Interviewer: The target is the catalytic domain of YkuD, a putative L,D-transpeptidase from Bacillus subtilis.

Target sequence: YHIAVSIGAKTLTLSLNNRVMKTYPIAVGKILTQTPTGEFYIINRQRNPGGPFGAYWLSLSKQHYGIHGTNNPASIGKAVSKGCIRMHNKDVIELASIVPNGTRVTIN

Starting minibinder: MSWETWAKWNRELFEEAKEKGDEDKAFFYAITWGQAVFNTDPNPEDKELQEVFEILIEAYKKRGDKVLEEIKEDMETDYDKRLYKILEKILKSQ

Here is the predicted structure of the unmutated complex.
Amino acid sequence: YHIAVSIGAKTLTLSLNNRVMKTYPIAVGKILTQTPTGEFYIINRQRNPGGPFGAYWLSLSKQHYGIHGTNNPASIGKAVSKGCIRMHNKDVIELASIVPNGTRVTIN
Amino acid sequence: MSWETWAKWNRELFEEAKEKGDEDKAFFYAITWGQAVFNTDPNPEDKELQEVFEILIEAYKKRGDKVLEEIKEDMETDYDKRLYKILEKILKSQ
């Protein structure tokens, strides 16, 4: 599996063997606190985390960043976070059920 | 993940931004740090809560109502709403 995040398009695309399986709408970081670009991996996960993270948390290999759910679905499609990638709760649950730890995440 | 972990991470990001002289980033991380601390339901005498309030008061001297506008933009919990009201009283009494 490969996860491709487009900051500009505000989408997360899941691919298997270069074939697109799913595309999800996301929230990304504000301009001043932009979501980091580059190559990362999912390194840990937690279902039903505490804090502002909704139904699921997926740690990125970049310290302080992750892909997570939200209790503010109106934020999806916007550049409003402090850098993490927000997904609808149903979408992050589905994503977490598909991809293992070690999955590559490309953020542009 | 927890409010405590989120508070710790945003304090670290605030300190990093301050060290690099990036006052705009430091401002945004301080707001998130304060929200996270307040969502832990702290004792009013909590030292970290007092520290973050002092930082936000100093930010208000530089940025005015933008401090309150940023808090209002990202409110999700009843604690966020209470924090906004408390800070509004403190900051506008200056």
């Amino acid at each position: 599996y490969h996860i491709a995040v487009s900051i500009g398009a505000k989408t997360l695309t899941l691919s298997l063997n270069n074939r697109v399986m799913k595309t999800y709408p996301i929230a990304v970081g504000k301009i001043l606190t932009q979501t980091p670009t580059g190559e990362f991996y999912i390194i840990n996960r937690q279902r039903n985390p505490g804090g502002p993270f909704g139904a699921y948390w997926l740690s990125l290999s970049k310290q302080h960043y992750g892909i997570h759910g939200t209790n503010n679905p109106a934020s999806i499609g916007k550049a409003v976070s402090k850098g993490c990638i927000r997904m609808h709760n149903k979408d992050v649950i589905e994503l977490a059920s598909i991809v293992p730890n070690g999955t590559r995440v490309t953020i542009n | 993940m927890s409010w405590e972990t989120w508070a710790k991470w945003n304090r670290e990001l605030f300190e990093e931004a301050k060290e690099k002289g990036d006052e705009d980033k430091a401002f945004f991380y301080a707001i998130t740090w304060g929200q996270a601390v307040f969502n832990t339901d702290p004792n009013p005498e909590d030292k970290e809560l007092q520290e973050v309030f002092e930082i936000l008061i100093e930010a208000y001297k530089k940025r005015g109502d933008k401090v309150l506008e940023e808090i209002k933009e990202d409110m999700e919990t009843d604690y966020d709403k209470r924090l906004y009201k408390i800070l509004e009283k403190i900051l506008k009494s200056q």

All structures here are computed models, and the binding outcomes drawn from them are predictions, not measurements.

What happens with M1Y, S2H, W6L and E70W together?

Designer: The binder's M1 rests on target F53 and W57, its backbone hydrogen-bonding to Q46 and G50. S2 grazes the target, W6 lies against target P52, F53 and C84, and E70 pairs with target K30. Predicted binding is far weaker. No reliable pose emerges, and no single substitution can be blamed.

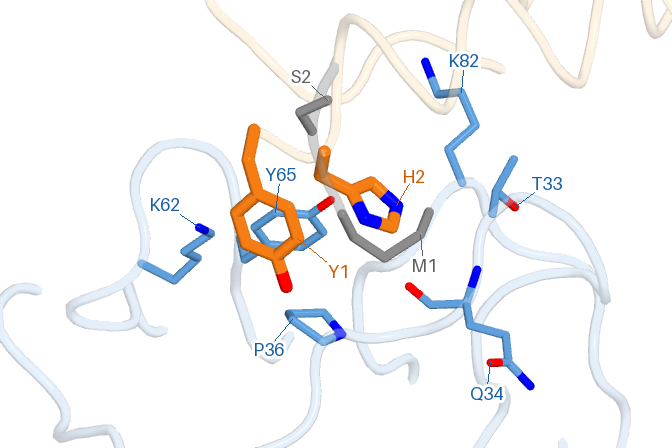
S2H and M1Y (old side chains gray, new orange), with the earlier binder overlaid on the new pose and target residues including T33, Y65 and K82 in blue. Throughout, dashed lines are the polar contacts of just the one model drawn; the text goes by what most predictions agree on, which may be fewer bonds.

Interviewer: And W6E alone?

Designer: That replaces the ring lying on target P52, F53 and C84. The predicted effect is negative. The pose is uncertain, but a charged side chain probably suits this nonpolar patch poorly.

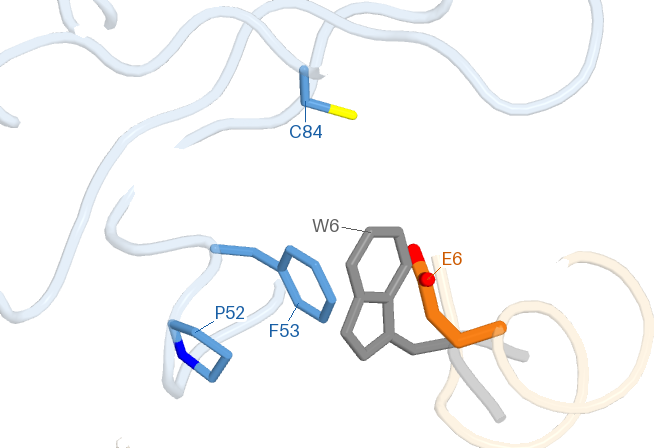
W6E with target P52, F53 and C84.

Interviewer: What about D74Y?

Designer: Binder D74 forms salt bridges with target K82 and R86. The variant is predicted to bind far more weakly, with no dependable placement. Losing the negative charge beside these basic residues is a likely cause.

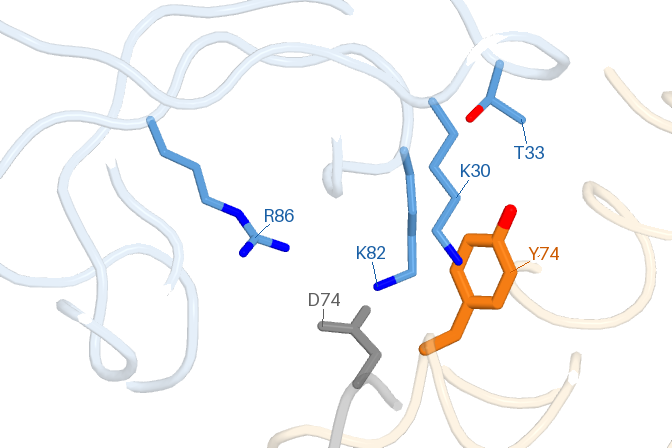
D74Y with target K30, K82 and R86.

Interviewer: How do M1F, W3T, W6M and L13Q fare?

Designer: M1, W3 and W6 cover the target around P52, F53 and W57, while L13 touches target H64. This variant greatly underperforms in silico. Its position is unresolved, though removing both tryptophans plausibly costs packing surface.

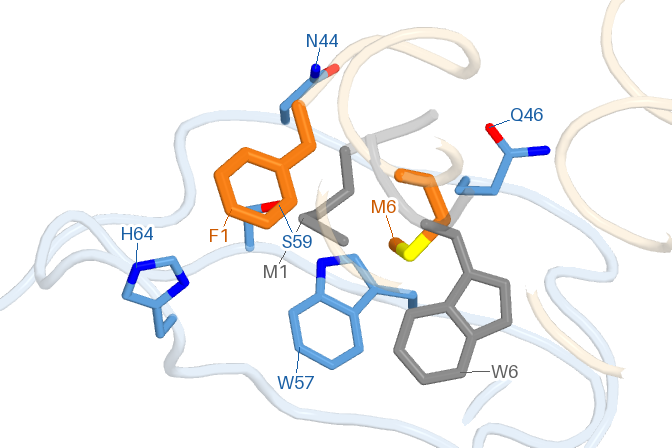
M1F and W6M, earlier binder overlaid on the new pose, with target Q46, W57 and H64.

Interviewer: What does S2T do?

Designer: S2 only brushes target G50, G51 and F53. Predicted binding is reduced. There is no trustworthy pose, and those faint contacts don't explain the loss.

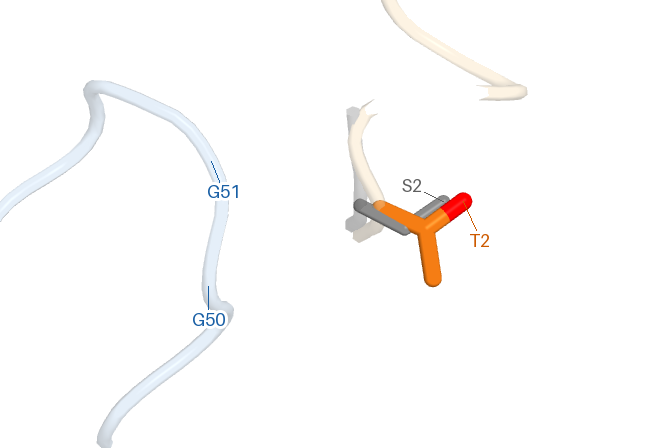
S2T with target G50 and G51.

Interviewer: And L13H?

Designer: L13, in the binder's first helix, leans on target H64. Predicted binding is weaker. Without a settled pose, the reason is unclear.

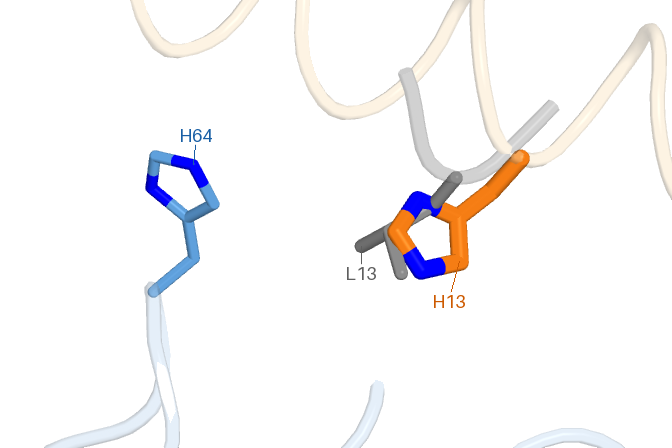
L13H with target H64.

Interviewer: What about M1Q?

Designer: M1 sits on target F53 and W57, with backbone hydrogen bonds to Q46 and G50. Predicted binding is essentially unchanged, so methionine stays. Glutamine keeps the aromatic contacts and the Q46 bond, and bonds to target P49 instead of G50. A flexible, unbranched side chain may be enough here.

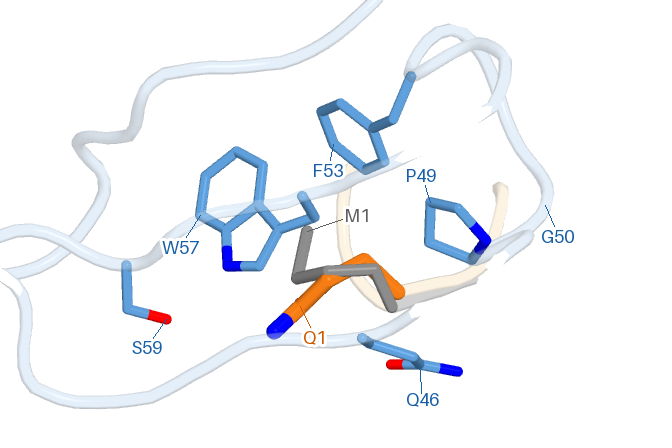
M1Q with target Q46, P49, F53 and W57.

Interviewer: And W3Y?

Designer: W3 lies over target G51 and P52. The predicted effect is about neutral, and tryptophan is retained. Tyrosine covers the same residues, suggesting that either flat ring fits this loop.

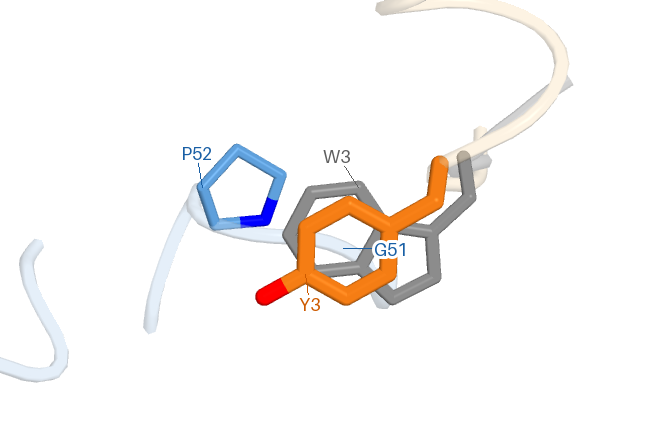
W3Y with target G51 and P52.

Interviewer: What comes of L13D, F28A, T32E and M75V?

Designer: L13 touches target H64. In the second helix, F28 rests on target L32 and K82, and T32 hydrogen-bonds to that lysine. M75, in a loop, has no lasting contact. Predicted binding is far stronger, making this the best design so far. D13 now hydrogen-bonds to target H64, E32 forms a salt bridge with target K82, and A28 hardly reaches the target. Better polar pairing may contribute, but the substitutions aren't separated here.

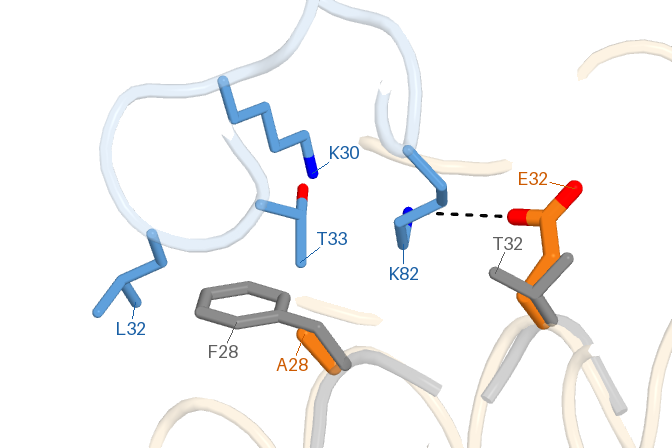
F28A and T32E with target L32, T33 and K82.

Interviewer: On that design, what about K25V, F27L, A28Y and E32V?

Designer: K25 touches target L32, F27 has no steady partner, A28 skims target T33 and K82, and E32 pairs with K82. The variant underperforms in silico. V25 keeps its contact and Y28 reaches target K30, T33 and K82, but both binder positions 32 and 74 lose their salt bridges to K82. Those losses may outweigh the added packing.

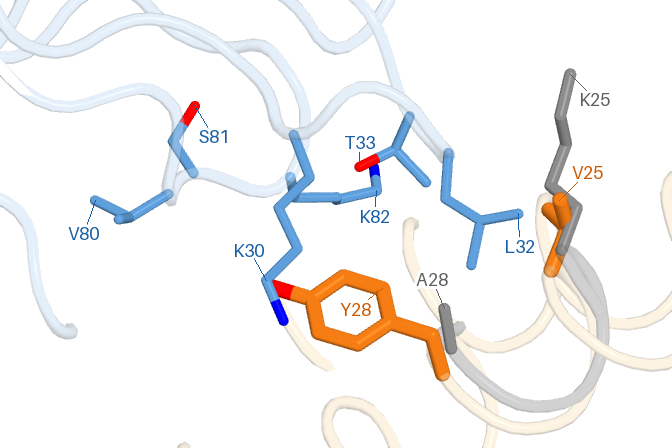
A28Y and K25V with target K30, L32, T33 and K82.

Interviewer: And M1Y, W3F, D13Y and A28W?

Designer: M1 contacts target Q46, P49, F53 and W57, W3 covers target G51 and P52, D13 bonds to target H64, and A28 grazes target T33 and K82. The predicted effect is strongly negative. No clear pose forms; added bulk at 1, 13 and 28 could crowd the interface.

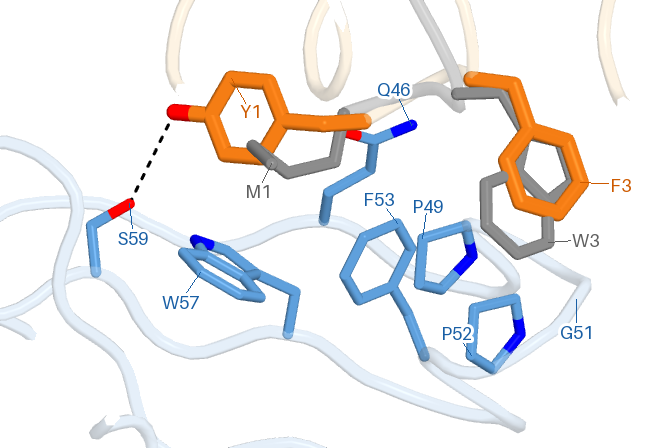
M1Y and W3F with target P49, P52, F53 and W57.

Interviewer: What does S2G do?

Designer: S2 lightly touches the target loop around P49 and G50. The variant is predicted to bind more tightly and becomes the best design so far. The backbones of G2 and M1 both hydrogen-bond to target P49, while M1 trades its bond to target Q46 for packing. Glycine's flexibility probably permits this fit, which would also agree with the loss from branched threonine.

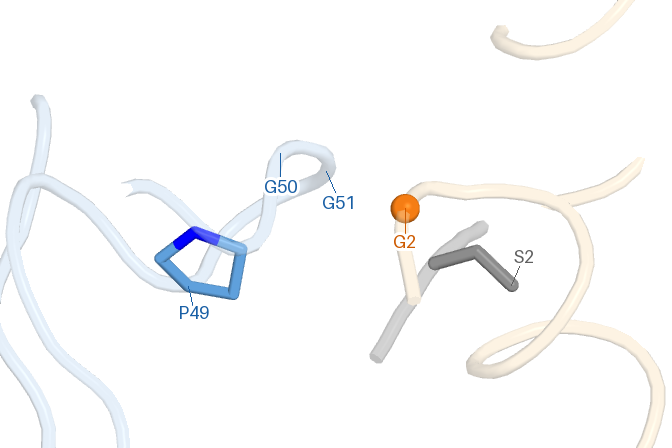
S2G with target P49, G50 and G51.

Interviewer: And N10T?

Designer: N10, in the first helix, has no persistent target contact. Predicted binding is about the same, so it isn't carried forward. T10 touches target K82, but binder K25 and E32 lose packing, perhaps cancelling any gain.

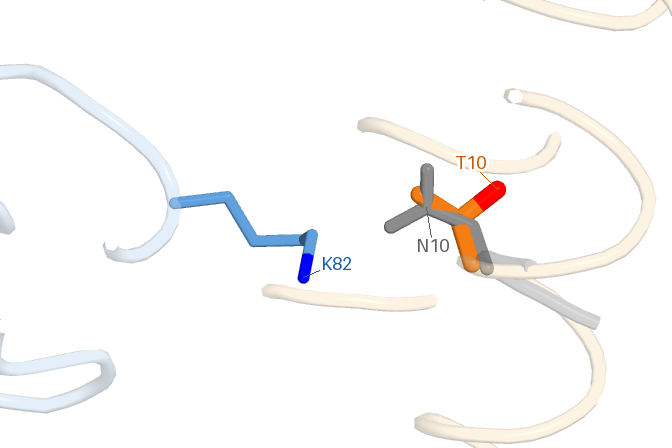
N10T with target K82.

Interviewer: How about F14Y, K25V, Y29H and E32V?

Designer: F14 has no regular partner, while K25, Y29 and E32 rest on target L32, T33 and K82, respectively. Predicted binding is roughly unchanged, and none is kept. V32 still touches K82, while V25 and H29 loosen their contacts, suggesting that this face of the second helix is fairly tolerant.

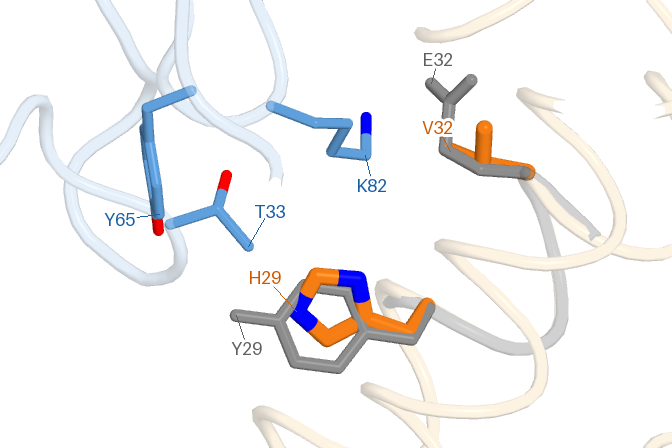
Y29H and E32V with target T33, Y65 and K82.

Interviewer: What about W6F, D13L, D74E and K81Q?

Designer: W6 now lies against target P52, F53 and K82, D13 bonds to target H64, and D74 pairs with target K30. Binder K81 makes no stable contact. Predicted binding is greatly reduced. F6 no longer reaches K82, and L13 touches H64 without a hydrogen bond, although E74 bridges to both K30 and K82. The smaller ring and missing bond are plausible causes, neither isolated.

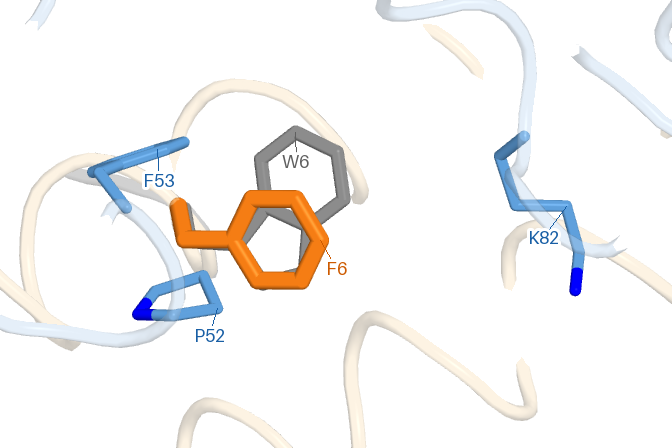
W6F with target P52, F53 and K82.

Interviewer: And E32T?

Designer: At this stage binder E32 rests against target K82 without a salt bridge. The variant slightly outperforms the best design so far in silico and replaces it. The restored threonine both touches and hydrogen-bonds to K82, which may explain the edge. It also suggests that T32E is not the source of the earlier large gain.

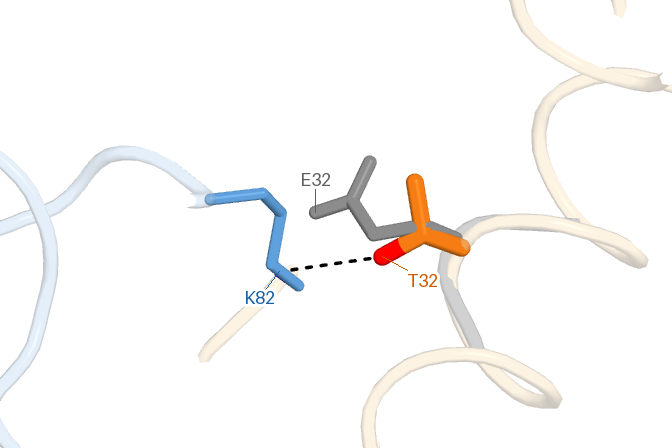
E32T with target K82.

Interviewer: What happens with M1V, D24L, D74Y and E76T?

Designer: M1 sits on target P49, F53 and W57, and D24 on target L32. D74 pairs with target K30 and K82, and E76 with target N72 and R86. Predicted binding is much weaker, with no convincing pose. Removing acids near the basic patch probably hurts, consistent with D74Y alone.

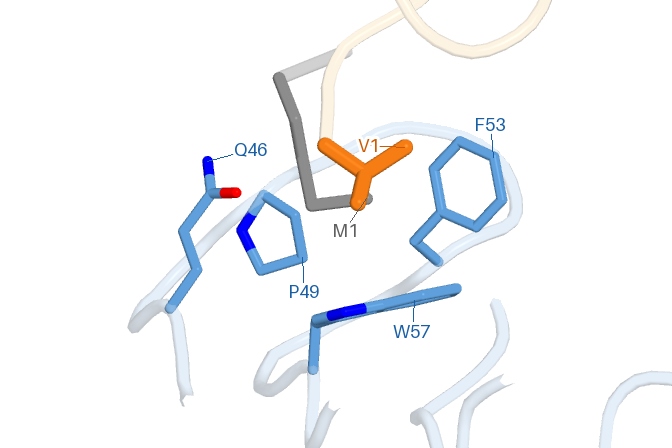
M1V with target Q46, P49, F53 and W57.

Interviewer: And M1N, W9L, E12H and E73Y?

Designer: M1 has those same contacts, W9 lies on target W57 and H64, E12 hydrogen-bonds to that histidine, and E73 brushes target K30. The variant is predicted to bind far more weakly. Its placement is uncertain, though disturbing the contacts around H64 may contribute.

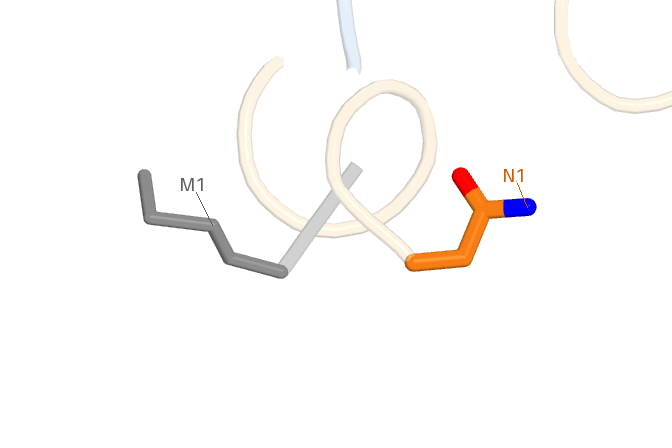
M1N, with the earlier binder overlaid on the new pose.

Interviewer: What about K25V, T32V, D74S and T77N?

Designer: K25 touches target L32, T32 bonds to target K82, D74 bridges target K30 and K82, and T77 has no steady partner. The predicted effect is negative. V25 keeps its contact, but V32 and S74 disengage. A new salt bridge from binder D13 to K82 apparently doesn't compensate.

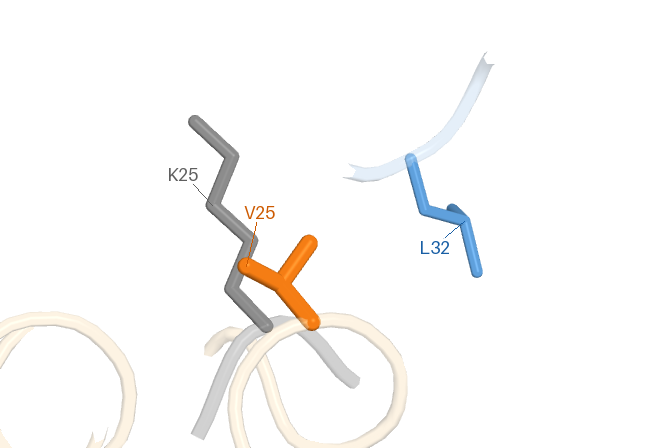
K25V with target L32.

Interviewer: Which design is best overall?

Designer: The one carrying S2G, L13D, F28A and M75V, with position 32 back at threonine. It has a confidently modeled interface and is predicted to bind far more tightly than the start.

Its sequence: MGWETWAKWNREDFEEAKEKGDEDKAFAYAITWGQAVFNTDPNPEDKELQEVFEILIEAYKKRGDKVLEEIKEDVETDYDKRLYKILEKILKSQ

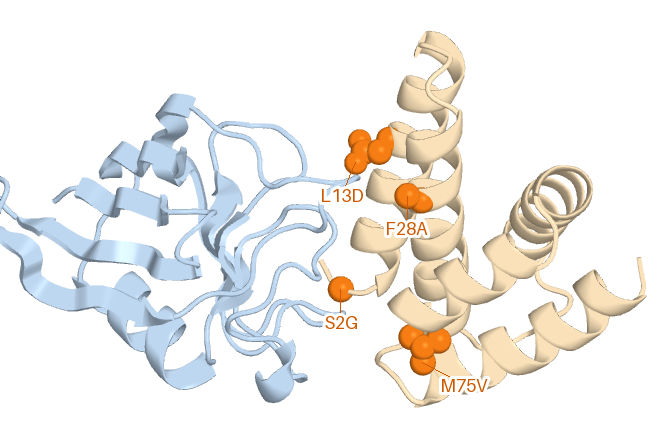
The final complex, with the target pale blue, the binder pale orange and side chains that differ from the start as orange spheres.

Interviewer: What does this target want from a binder?

Designer: The predictions favor aromatic rings at binder positions 3, 6 and 9, over the target surface around P52, F53, W57 and H64. Tyrosine serves at 3, but every variant replacing W6 loses ground. Position 1 accepts methionine or glutamine, and glycine is favored at 2, apparently letting the backbone meet target P49.

They also favor polar partners: E12 and D13 for target H64, threonine at 32, narrowly, for target K82, and the acids D74 and E76 facing target K30, K82 and R86. Support for W9, E12, D13, E76 and the small A28 comes only from combined substitutions, so it is less certain.

The predictions argue against threonine at 2, histidine at 13, glutamate at 6, losing the acid at 74, and adding several bulky rings at once.